Researcher: The target is a DUF2513 domain-containing protein from Planctomycetota.

Target sequence: MKRDMVLVRKLLEFIEAKGARLFKGSIQIEGYEREQITLHLYLLADAGFIELGQDTLADKGPLVLTWKGCDYLDELKAQDRK

Starting nanobody, numbered sequentially: QVQLVETGGGLVQAGGSLRLSCAASGSTSSLKEVGWFRQAPGKEREFVATILLRLGVLYYADSVKGRFTISRDNGKNMVYLQMHSLKPEDTAIYYCAADRSPRSPFSDDAEYWGQGTQVTVSS

Modeller: All structures and outcomes here come from computer prediction, and real binding may differ.

Researcher: The first trial swaps E33Y in the binder's CDR1, plus R54H and G56I in CDR2. E33 and R54 form salt bridges with target K18 and E13, and G56 has a backbone hydrogen bond with target E30. What happens?

Modeller: This is expected to be a much weaker binder, with no reliable placement on the target. Losing the charge pairs or crowding the glycine site could each be responsible.

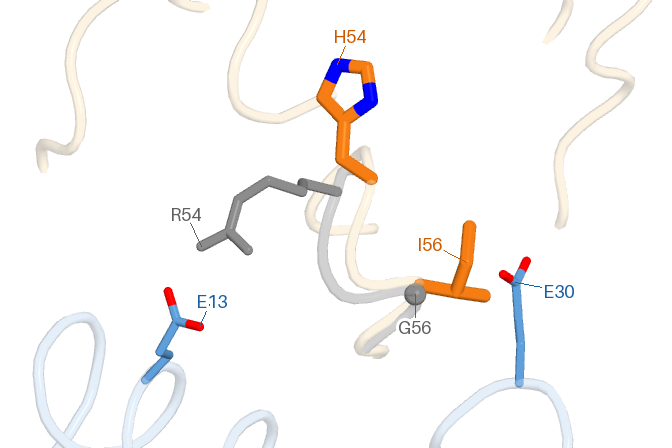
Binder swaps G56I and R54H are overlaid on the earlier pose near target E13 and E30, with old side chains gray, new ones orange and target residues blue. In every panel, a dashed line is a polar contact in that particular model; a bond that most other predictions lack is treated as absent in the text.

Researcher: What about P102T in CDR3? The proline only grazes A17 and K18 on the target's helix.

Modeller: A stronger binder is expected, and it becomes the best design so far. Threonine makes equally light contact, but binder V57 and Y59 now rest against target I27. Releasing proline's backbone constraint may let the nanobody settle better.

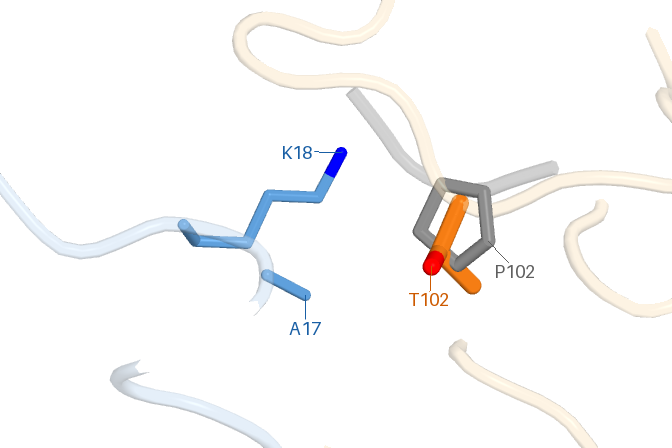
P102T is shown beside target A17 and K18.

Researcher: With T102 kept, what does P105A do? This CDR3 proline just brushes target K18.

Modeller: Predicted binding is about unchanged, so the swap is set aside. Alanine makes no lasting contact, and binder L55 and V57 lose packing against target F14 and I27, respectively, apparently at little cost.

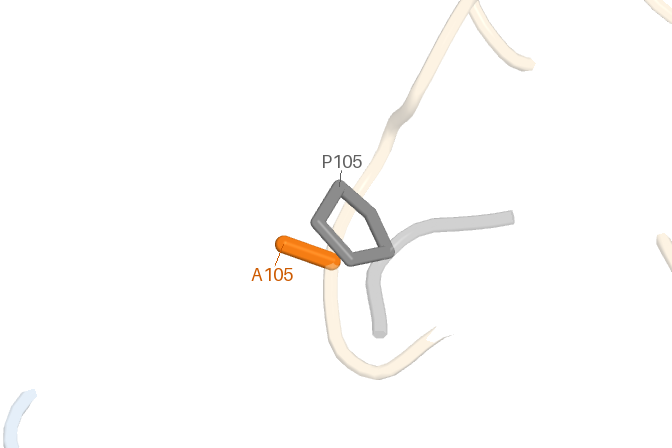
P105A is shown with no target residue close enough to draw.

Researcher: Next come G56Y and Y59R in CDR2. G56 bonds to target E30's backbone, while Y59 lies against target F14, F23, G25 and I27 and hydrogen-bonds to K24's backbone.

Modeller: Expect a far weaker binder, without a dependable pose. Arginine probably suits that largely nonpolar patch poorly, though bulk at position 56 may also hurt.

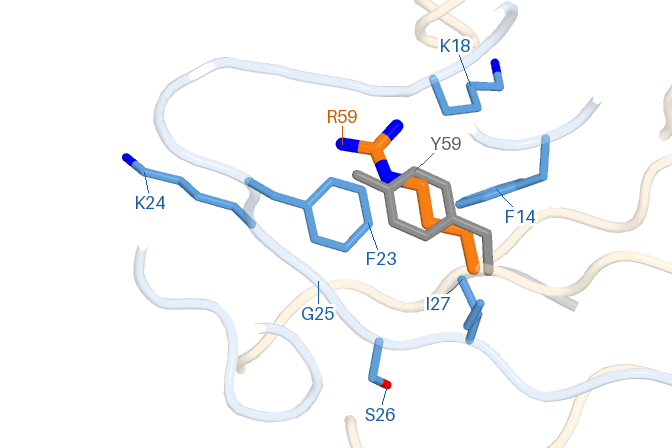
Y59R is overlaid on the earlier pose near target F14, F23, K24 and I27.

Researcher: And L52D and V57L in CDR2, with S104W in CDR3? V57 nestles against target F14, I27 and I29. L52 skims target F14 and K18, and S104 skims A17 and K18.

Modeller: The trio is expected to be a much weaker binder, and its position is uncertain. Charge beside the target's phenylalanine may be costly, as may the larger side chains.

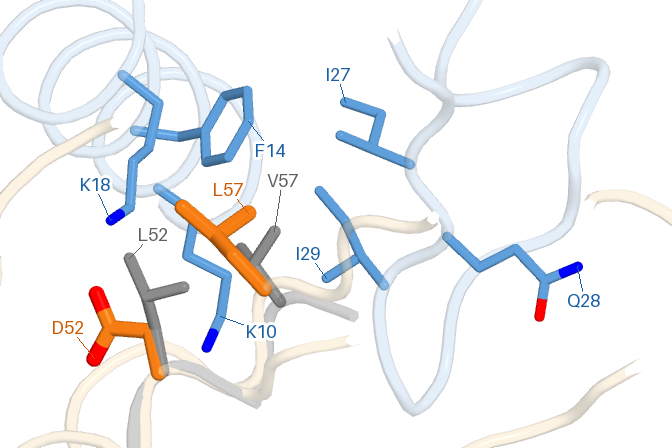
V57L and L52D are overlaid on the earlier pose near target F14, K18, I27 and I29.

Researcher: How does S104K fare alone, replacing that lightly touching serine?

Modeller: It too is expected to be a far weaker binder. The lysine's backbone bonds to target K18, and binder L52 gains packing on F14 and K18. However, binder V57 leaves target I27 and Y59 leaves F14, so the cost may lie in disturbed CDR2 packing.

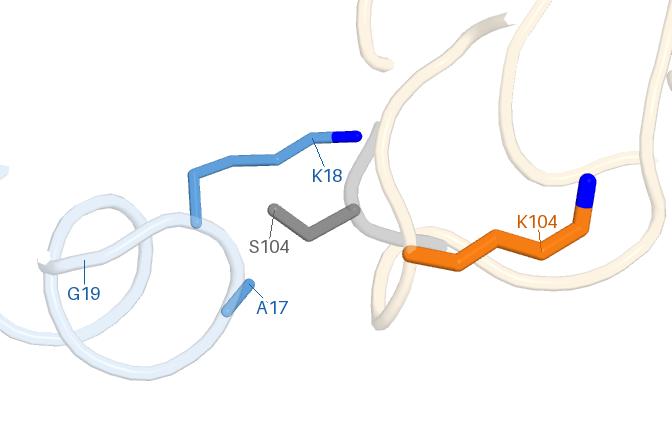
S104K is shown beside target A17, K18 and G19.

Researcher: Consider L52H, L58V and R103N. Binder L52 sits lightly by target F14 and K18, and R103 by A17. L58, in CDR2, packs against target Q28 and pairs with its backbone.

Modeller: The prediction is a much weaker binder with no settled pose. Disturbed strand pairing or polarity near target F14 might contribute, but the swaps cannot be separated.

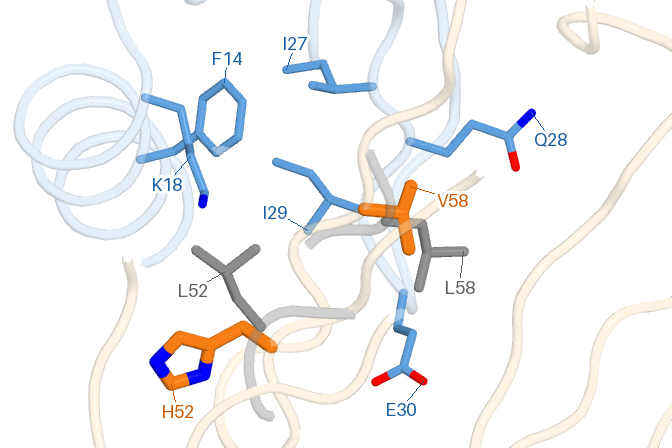
L58V and L52H are overlaid on the earlier pose near target F14, K18 and Q28.

Researcher: What if S104K and P105A come with F106Y? All these CDR3 residues graze target K18, and S104 also grazes A17.

Modeller: That is expected to be a stronger binder, and is now the best design so far. K104 and A105 stay peripheral, while Y106 packs against target K24. Neither of the first two swaps helps alone, which points toward tyrosine, though the combination may matter.

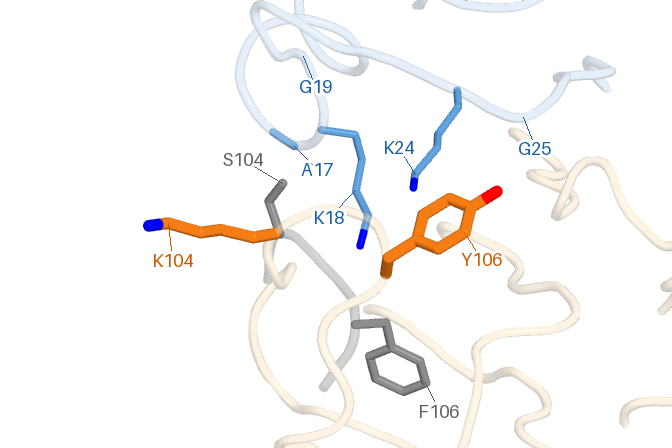
S104K and F106Y are shown near target A17, K18 and K24.

Researcher: From there, take R103K, K104R and Y106F. Binder R103 now has a backbone bond to target K18, K104 brushes A17 and K18, and Y106 rests on K24.

Modeller: A weaker binder is expected. K103 keeps the bond, and R104 hydrogen-bonds to the backbone of target E16 and G19. F106 only skims K18, so losing the K24 contact plausibly outweighs those additions.

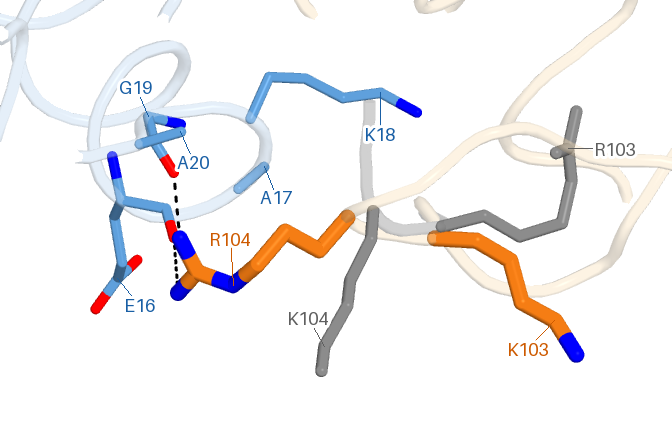
K104R and R103K are shown near target E16, K18 and G19.

Researcher: What about R54S, L55F and G56F in CDR2? R54 pairs with target E13, L55 packs on E13 and bonds through its backbone to K10, and G56 bonds to E30.

Modeller: Together they are expected to make a far weaker binder. F55 keeps its contacts and adds target F14, but S54 loses the salt bridge and F56 the backbone bond. Binder framework residue R72 also loses its salt bridge to target E30. Extra packing seemingly cannot replace these polar anchors.

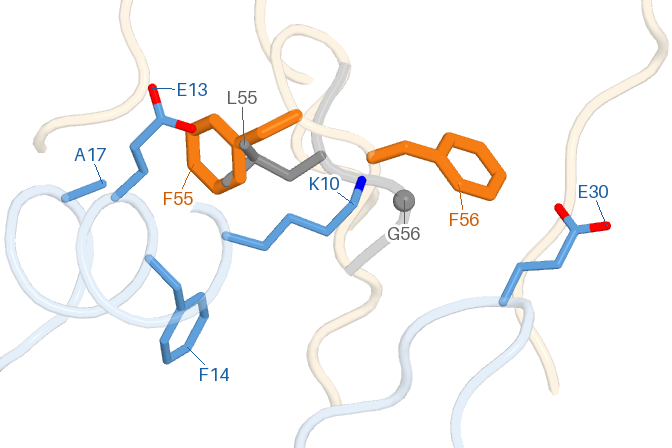
L55F and G56F are shown near target K10, E13, F14 and E30.

Researcher: And Y59V alone? The tyrosine spans target F14, F23, G25 and I27 and bonds to K24's backbone.

Modeller: This is expected to be a weaker binder. Valine retains only F14, and binder D62 loses its hydrogen bond to target G25's backbone. Binder Y106 picks up target F23, but valine is probably too small to cover the patch.

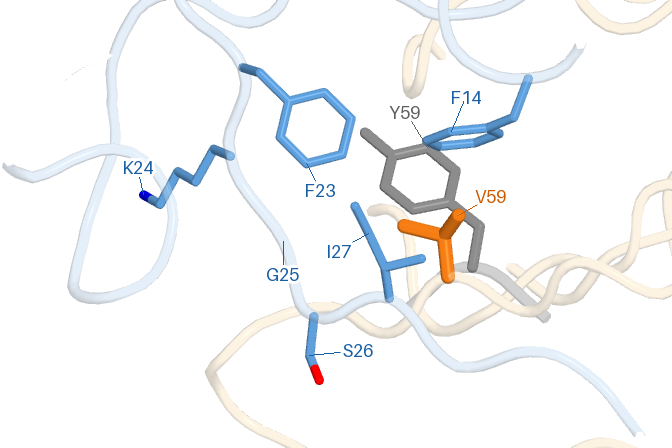
Y59V is shown near target F14, F23, K24 and I27.

Researcher: Suppose Y59V comes with Y106R, also replacing the tyrosine on target K24?

Modeller: Then a much weaker binder is expected. V59 again holds only F14, the D62 bond is lost, and R106 finds no stable contact. The larger drop than with Y59V alone suggests arginine is a poor substitute beside the target's positive lysine.

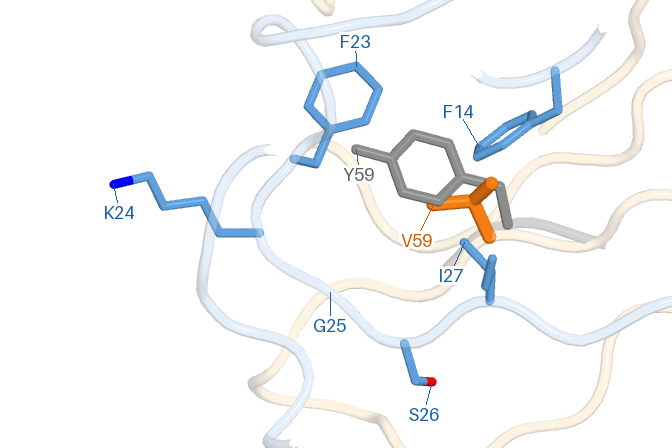
Y59V is shown beside target F14, F23, G25 and I27.

Researcher: How about Y59F with R103L? Y59 covers that same patch, and R103's backbone bonds to target K18.

Modeller: The pair is expected to bind about equally well and is not kept. F59 preserves the packing and adds target K18, while binder Y106 takes over the hydrogen bond to K24's backbone. L103 retains its backbone bond. The ring at 59 seems to matter more than its hydroxyl.

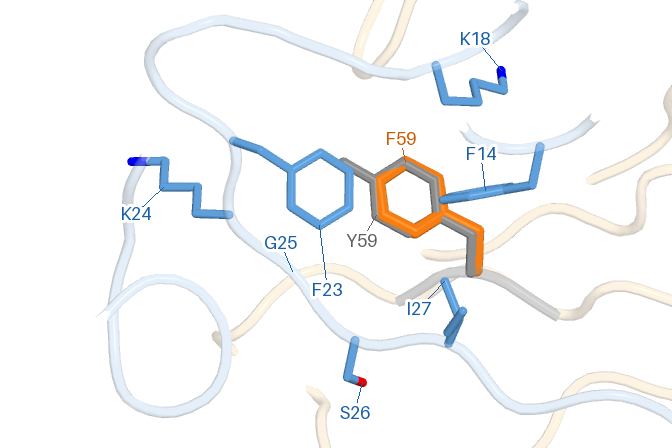
Y59F is shown near target F14, K18, F23 and I27.

Researcher: Then what does Y59L do in that tyrosine's place?

Modeller: It is expected to give a far weaker binder. Leucine touches target F14, K18 and I27 but misses F23, G25 and the K24 bond. This suggests a need for a broad aromatic ring, though the contacts don't explain why leucine fares worse than valine.

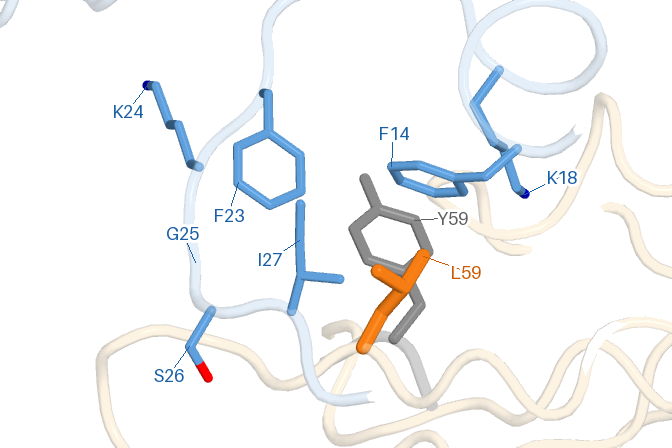
Y59L is shown near target F14, K18, F23 and I27.

Researcher: Next are G56R and A105W. Binder G56 bonds to target E30's backbone, and A105 brushes K18.

Modeller: Expect a much weaker binder. W105 packs on target K18, but R56 loses the backbone bond. Binder R72, R103 and Y106 lose their holds on target E30, K18 and K24, respectively, and binder K65 nears the like-charged target R34. The added bulk probably displaces the interface.

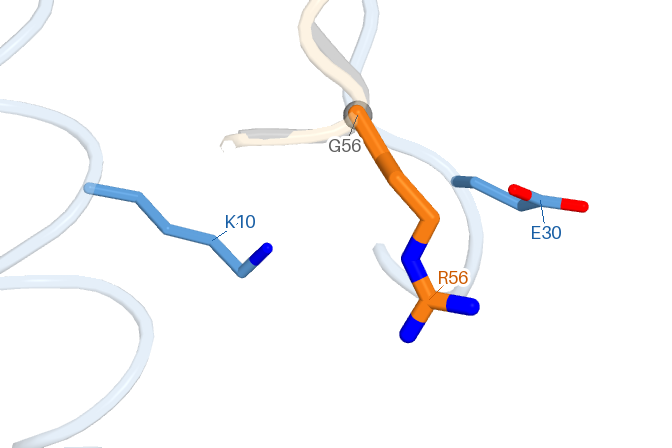
G56R is shown near target K10 and E30.

Researcher: And L55W with Y106Q? Binder L55 contacts target K10 and E13, and Y106 lies on K24.

Modeller: A far weaker binder is expected, with no trustworthy placement. Tryptophan may crowd the target's helix, and glutamine may lack the surface to cover K24.

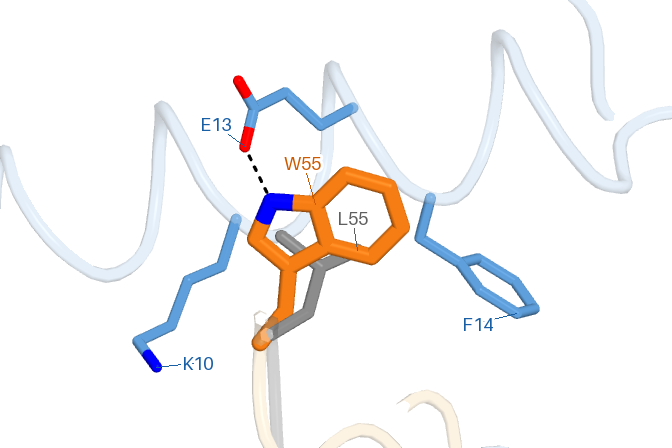
L55W is overlaid on the earlier pose near target K10, E13 and F14.

Researcher: What of R103K with K104P? Binder R103's backbone bonds to target K18, and K104 skims A17 and K18.

Modeller: This is expected to be a stronger binder and becomes the best design so far. Both positions keep the same contacts, so those don't explain the gain. Proline may steady the loop, but neither swap is tested alone.

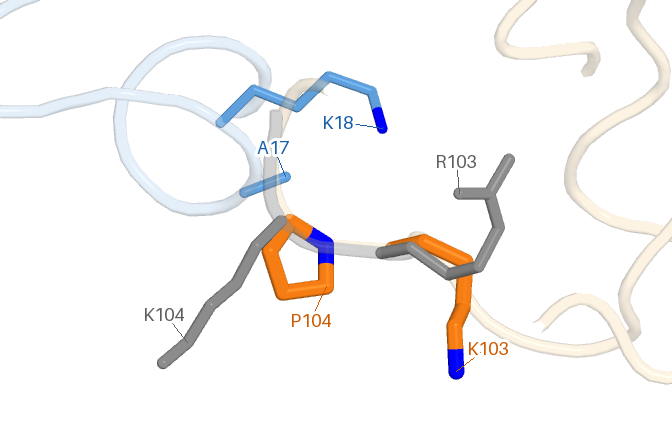
R103K and K104P are shown beside target A17 and K18.

Researcher: Which design is best overall?

Modeller: That one, carrying P102T, R103K, S104P, P105A and F106Y, all in CDR3. It is expected to be a much stronger binder than the start, with a confidently predicted interface.

Final sequence: QVQLVETGGGLVQAGGSLRLSCAASGSTSSLKEVGWFRQAPGKEREFVATILLRLGVLYYADSVKGRFTISRDNGKNMVYLQMHSLKPEDTAIYYCAADRSTKPAYSDDAEYWGQGTQVTVSS

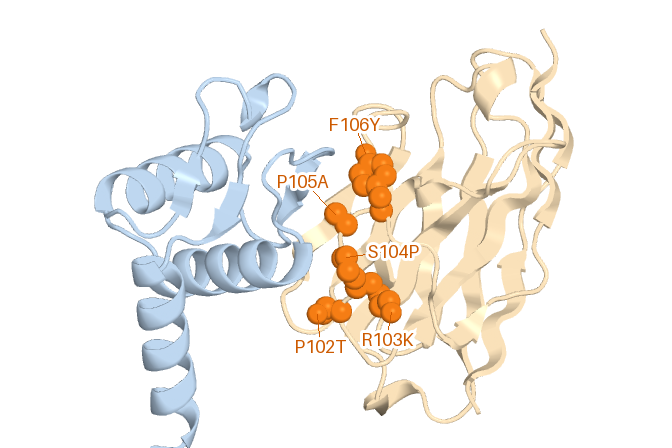
The final complex shows the target in pale blue, the binder in pale orange and the changed side chains as orange spheres.

Researcher: So what does this target want?

Modeller: The predictions favor keeping binder G56, L58 and Y60 paired backbone to backbone with target E30, Q28 and S26. They favor nonpolar V57 against target F14, I27 and I29, an aromatic ring at 59, and tyrosine at 106 against target K24. The best design also keeps binder L55 on the target's helix, and salt bridges from E33, R54 and R72 to target K18, E13 and E30.

Binder positions 102 to 105 are more adaptable, though a swap's effect there can depend on its neighbours. The predictions argue against valine or leucine at 59 and arginine at 106. Designs that replace G56 or remove the E33 or R54 charges also fare poorly, although those swaps always come with others.